Interviewer: We have a 66-residue minibinder and its target, a bacterial DUF968 domain-containing protein.

The target is: MKPTASERRHMERIASIPCLVCGARSTVHHVTAGIHGGRVSRRHDRTVPLCPRHHQIQHGPRESVEALGHGGFYREYGIDLMDEAERLWIESSRRYAA

The starting binder is: QSASEAFRREAEQRMNIRATSLFRASRSDPEARRVLERLLREMLRDPASSYTYKRRAERLLEALAQ

How does it sit?

Designer: Binder helix 1 lays Q13, I17 and T20 along the target's P18 to G23 loop, while F23, R24 and R27 meet target residues R75 to G78. From helix 3, R55 and R59 form salt bridges with target D83 and D80. These structures are computed, so every binding effect is a prediction, not a measurement.

Interviewer: Do R9->E, R27->K and L44->A weaken the interaction?

Designer: No, it is predicted to tighten. R9 has no stable partner, whereas glutamate pairs with target R95, despite the target's nearby E91. Lysine keeps R27's hydrogen bond to the target's R75 backbone and adds a backbone hydrogen bond and salt bridge with E76. Position 44 stays off the interface. The new charge pairs plausibly help, though neither is isolated. This becomes the parent sequence.

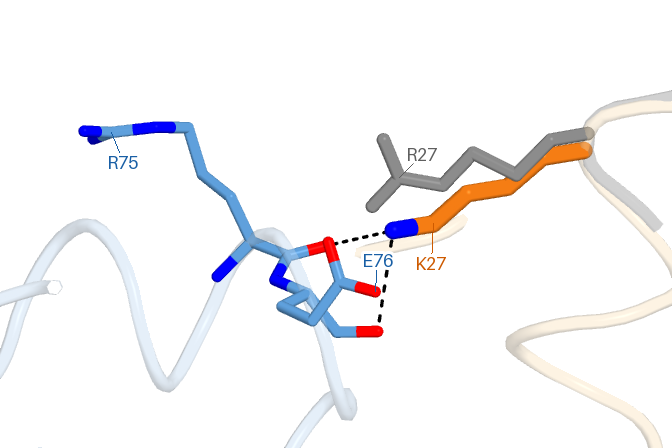
R27->K beside target R75 and E76, with the old side chain gray, the new one orange and target residues blue. Dashes in these pictures mark polar contacts in a single prediction; only those that persist from model to model count as bonds in the text.

Interviewer: Is the binder worse than its parent after E9->R, R55->A and R59->S?

Designer: Yes, predicted binding is worse, with no reliable placement. The swaps remove the salt-bridge partners of target R95, D83 and D80, which probably costs attraction on both helices.

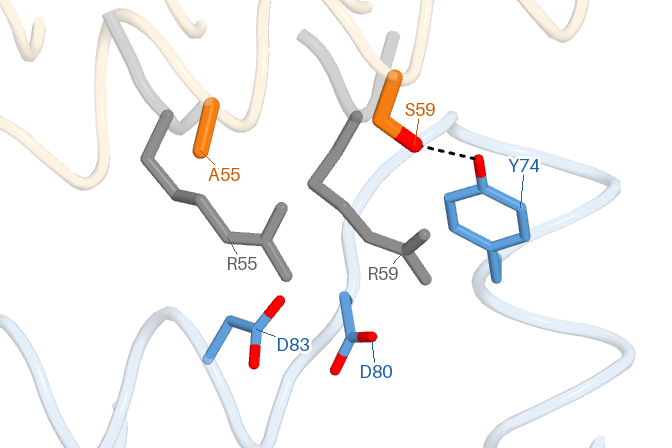
R59->S and R55->A near target Y74, D80 and D83.

Interviewer: Should I expect I17->V and Y51->E to boost binding?

Designer: No, expect a decline. Valine touches target C22 just as isoleucine does, neither residue at 51 has a lasting contact, and binder R56 gains a salt bridge to target E84. The contacts don't explain the loss.

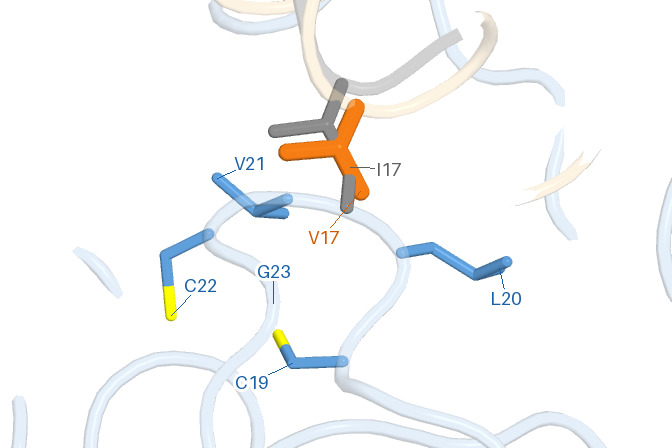
I17->V against the target loop from C19 to G23.

Interviewer: Do E9->F, R56->E and E62->Q weaken the interaction?

Designer: Yes, greatly, in the prediction, and the binder's position becomes uncertain. Phenylalanine cannot form E9's salt bridge to target R95. R56 grazes target E84, so a glutamate there may be repelled. Binder E62 has no stable contact to lose.

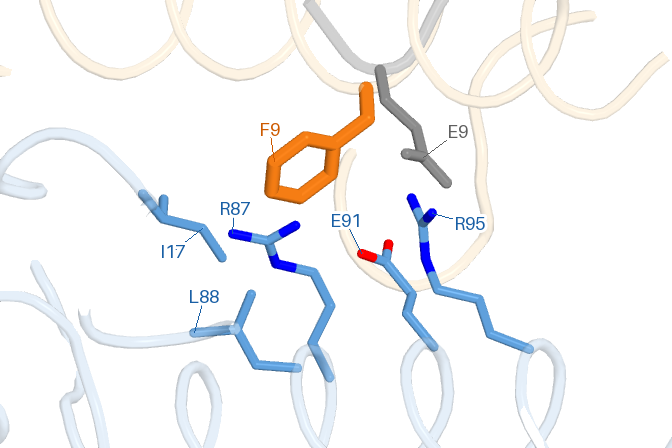
E9->F near target R87, L88, E91 and R95.

Interviewer: Is the variant with E9->R, I17->V and K27->R a worse binder?

Designer: Yes, it is predicted to be far worse, with no dependable fit. It restores the starting arginines facing target R95 and E76, and trims the side chain against C22. Undoing the recently gained charge pairs is a plausible cause.

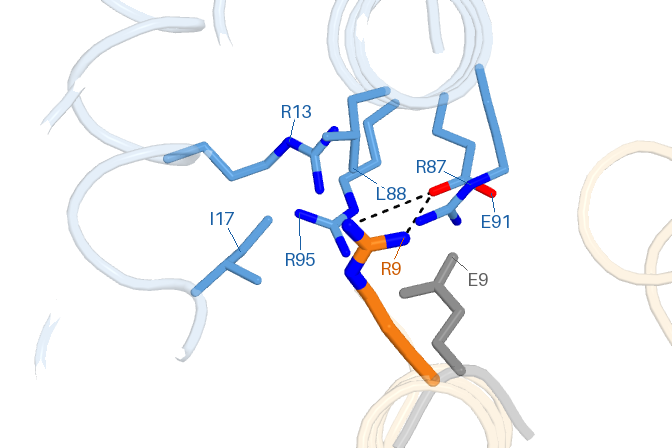
E9->R near target R87, E91 and R95.

Interviewer: Should I expect a boost from R24->L, R55->P and R59->N?

Designer: No, expect a decline. The parent's arginines pair with target E76, D83 and D80. All the replacements are uncharged, and proline may also distort helix 3, though the modeled complex is too uncertain to show that.

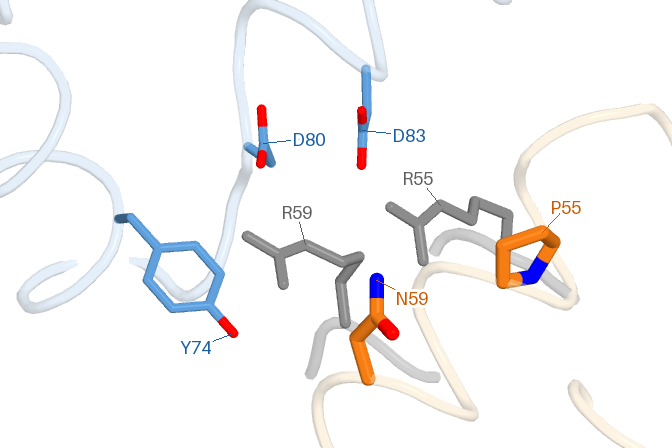
R59->N and R55->P beside target Y74, D80 and D83.

Interviewer: Do T20->M, L60->V and E62->R loosen the interaction?

Designer: Yes, predicted binding falls sharply, and no clear arrangement emerges. In the parent, T20 nestles against target V21 and Y77, and L60 against G78. Methionine may be too long for its space, and valine favors helices less than leucine does. The charge reversal at 62 could also contribute.

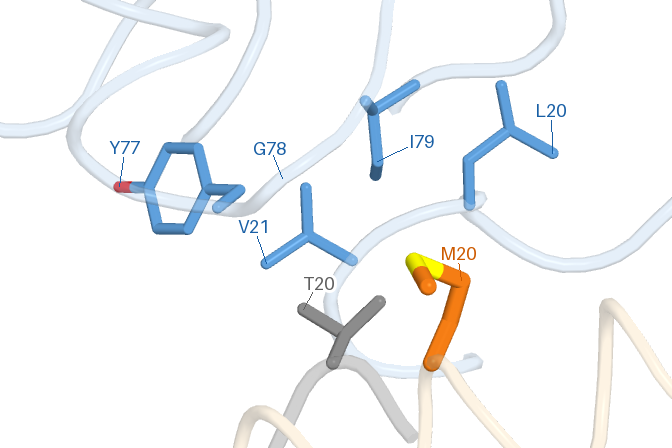
T20->M among target L20, V21, Y77 and I79.

Interviewer: Is the binder worse after Q1->M, F23->W and Q66->E?

Designer: No, it is predicted to bind about the same. Tryptophan keeps F23's packing with target Y77 and G78, loses that with E76, and hydrogen-bonds to the R75 backbone. Binder M1 newly reaches target R95, while position 66 stays free. Elsewhere, binder L60 gains target Y74, binder I17 loses target C22, and binder E12 nears the like-charged target E91. Gains and losses may cancel, and the parent sequence stays.

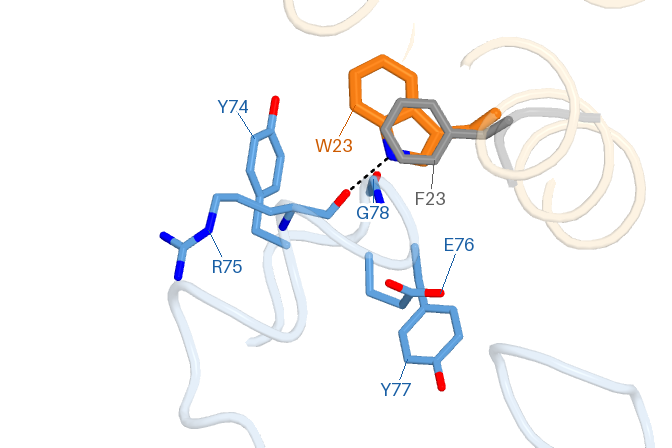
F23->W beside target R75, Y77 and G78.

Interviewer: Should E9->Q, R56->H and E62->R boost binding?

Designer: No, expect a steep decline, with no trustworthy placement. Glutamine resembles E9 in shape but lacks the charge that attracts target R95. Histidine is shorter than R56 and mostly neutral, perhaps a poorer neighbor for target E84. Neither effect can be separated from the swap at 62.

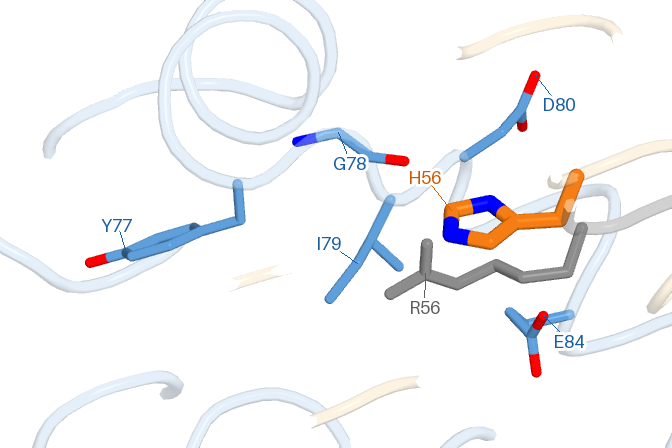
R56->H near target Y77, G78, I79 and E84.

Interviewer: Do T20->N, F23->N and L60->S weaken the interaction?

Designer: Yes, the predicted weakening is large. The original side chains together cover target V21, Y77 and G78. The new contacts are unresolved, but small polar replacements probably supply too little nonpolar surface for that patch.

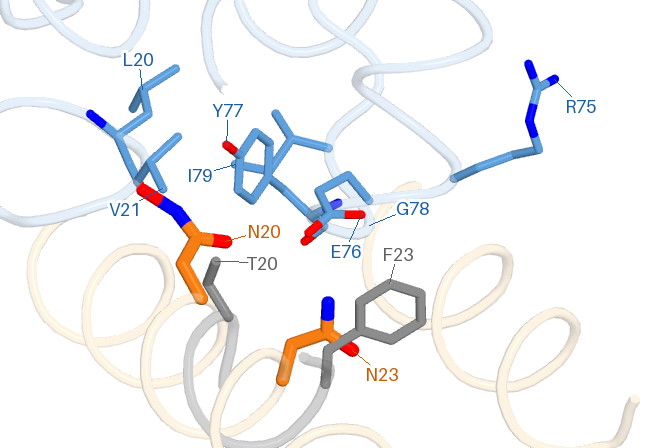
T20->N and F23->N facing target V21, E76, Y77 and G78.

Interviewer: Is the binder worse with E9->P, R55->F and E62->L?

Designer: Yes, it is computed to bind worse, in no well-defined orientation. Proline and phenylalanine cannot replace the salt bridges to target R95 and D83, and proline may disturb helix 1. Leucine replaces a glutamate with no regular partner on the target.

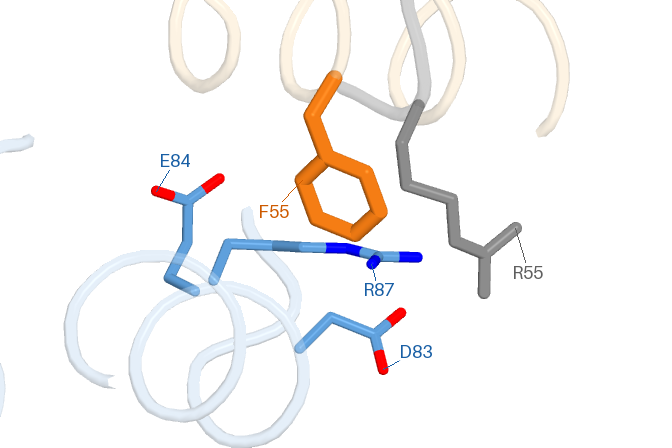
R55->F beside target D83, E84 and R87.

Interviewer: Should I expect stronger binding from Q1->Y, E9->S and R59->H?

Designer: No, expect weaker binding and an uncertain fit. Binder Q1 has no settled contact, but E9 pairs with target R95, and R59 with target D80 and D83. Serine and histidine probably lack the charge and reach to substitute.

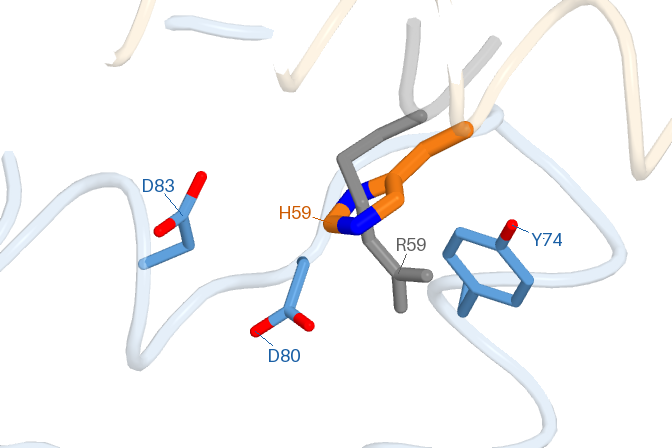
R59->H near target Y74, D80 and D83.

Interviewer: Do Q13->R, K27->R and R56->F weaken the interaction?

Designer: Yes, predicted binding drops a long way. In the parent, these positions meet target P18, R75 and E76, and lightly brush Y77 to I79 and E84. The bulkier groups may fit poorly, but there is no reliable geometry to single one out.

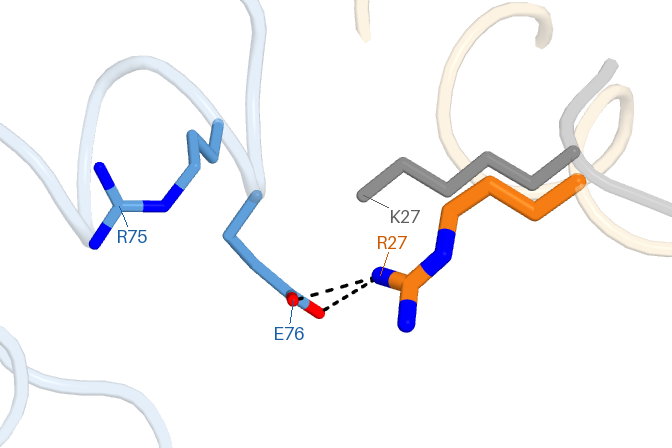
K27->R next to target R75 and E76.

Interviewer: Is the binder worse after E9->A and F23->N?

Designer: Yes, much worse by prediction, and it cannot be placed with confidence. Alanine offers target R95 no charge, and asparagine lacks the ring that lies across target E76, Y77 and G78. Either loss could matter.

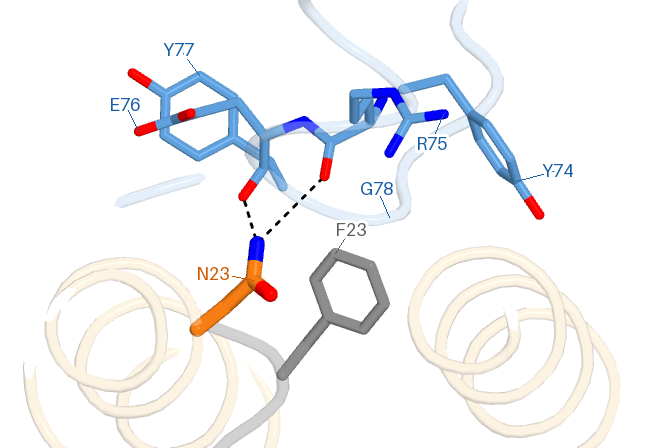
F23->N against target E76, Y77 and G78.

Interviewer: Should I expect I17->A and K27->R to help?

Designer: No, expect a large decline, with the contacts unresolved. Alanine may fall short of target C22, which isoleucine touches. Arginine keeps lysine's charge, but in the starting design it makes no salt bridge with target E76, so shape may matter too.

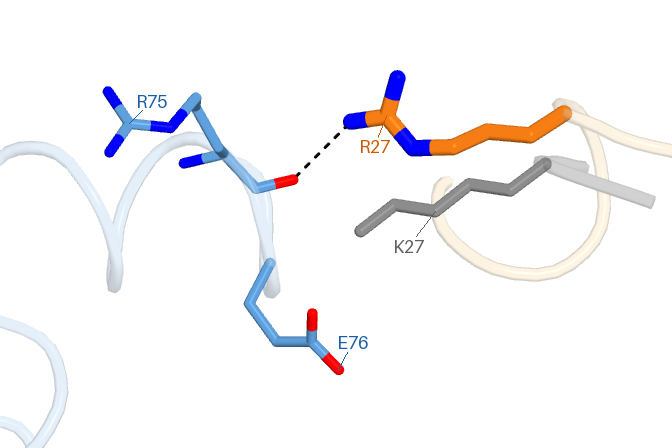
K27->R alongside target R75 and E76.

Interviewer: Do K27->R, R56->F and A63->P weaken the interaction?

Designer: Yes, severely, according to the prediction, which finds no convincing arrangement. The swaps alter the partner of target E76, remove a positive charge near E84, and put proline where alanine skims Y74. Disruption of helix 3 may add to the poorer charge pairing.

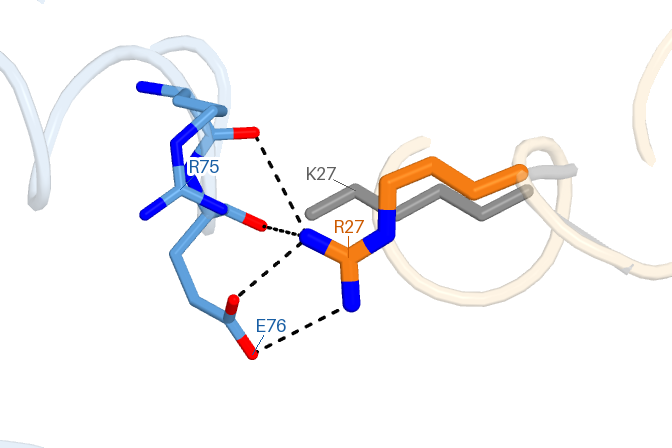
K27->R facing target R75 and E76.

Interviewer: Is the binder worse after S21->E, D46->N and T52->S?

Designer: No, it is predicted to bind better. Positions 21 and 46 make no lasting target contact before or after, and serine rests against target R87 as threonine does. Binder Q1 gains a hydrogen bond to target R95, but contacts at the swapped sites don't explain the improvement. This variant becomes the parent sequence.

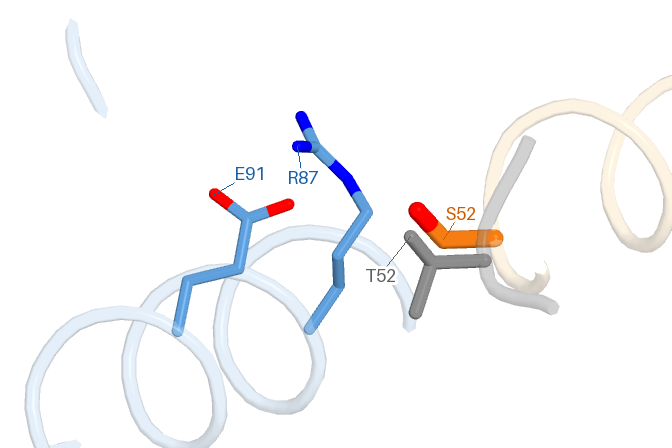
T52->S near target R87 and E91.

Interviewer: Should I expect I17->V and L60->K to boost binding?

Designer: Yes, a large boost is predicted, and both swaps are kept. Valine preserves the contact with target C22, and lysine that with G78, perhaps through its hydrocarbon stem. Binder Y51 and R55 now lean against target R87, although R55 shares its charge. Binder R56 loses hydrogen bonds to the target's Y77 and G78 backbone, and R59 loses its bridge to target D83. Helix 3 may be settling differently. Since I17->V also appears in a declining variant, L60->K is the likelier driver, but it is never tested alone.

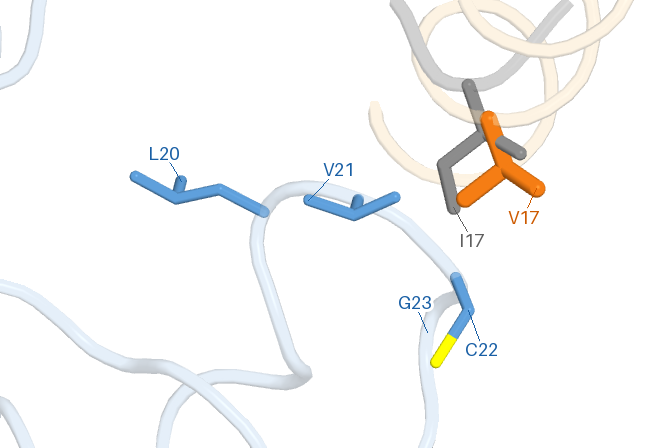
I17->V beside target L20, V21, C22 and G23.

Interviewer: Which design is best overall?

Designer: That last variant, predicted to bind far better than the start and with a confidently modeled interface. It carries R9->E, I17->V, S21->E, R27->K, L44->A, D46->N, T52->S and L60->K.

Its sequence is: QSASEAFREEAEQRMNVRATELFRASKSDPEARRVLERLLREMARNPASSYSYKRRAERKLEALAQ

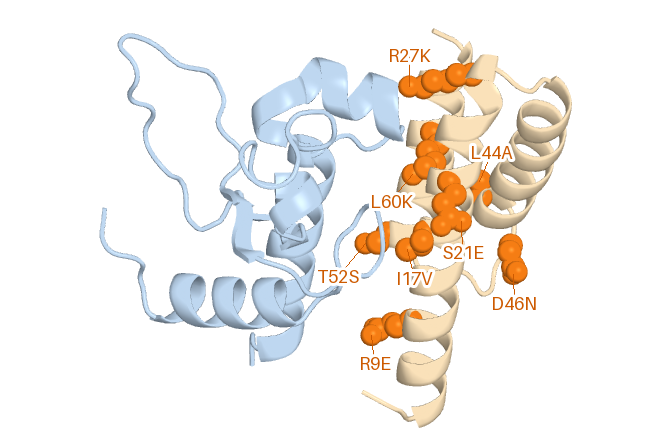
The final complex, with the target pale blue, the binder pale orange and side chains that differ from the start as orange spheres.

Interviewer: What does this target want from a binder?

Designer: The predictions favor a snug center surrounded by complementary charges. In the center, they favor a compact threonine at binder position 20 against target V21 and Y77, and an aromatic ring at 23 over Y77 and G78. Valine or isoleucine at 17 can meet target C22, and a long side chain at 60, lysine in the best design, covers target G78.

Around that, they favor glutamate at 9 for target R95, arginine at 24 and lysine at 27 for target E76, and arginines at 55, 56 and 59 for target D83, E84 and D80.

They disfavor variants that strip those charges, restore arginine at 27, put asparagine at 20 or 23, or place proline in the contacting helices. Because the swaps always come in groups, each single-position preference remains an inference.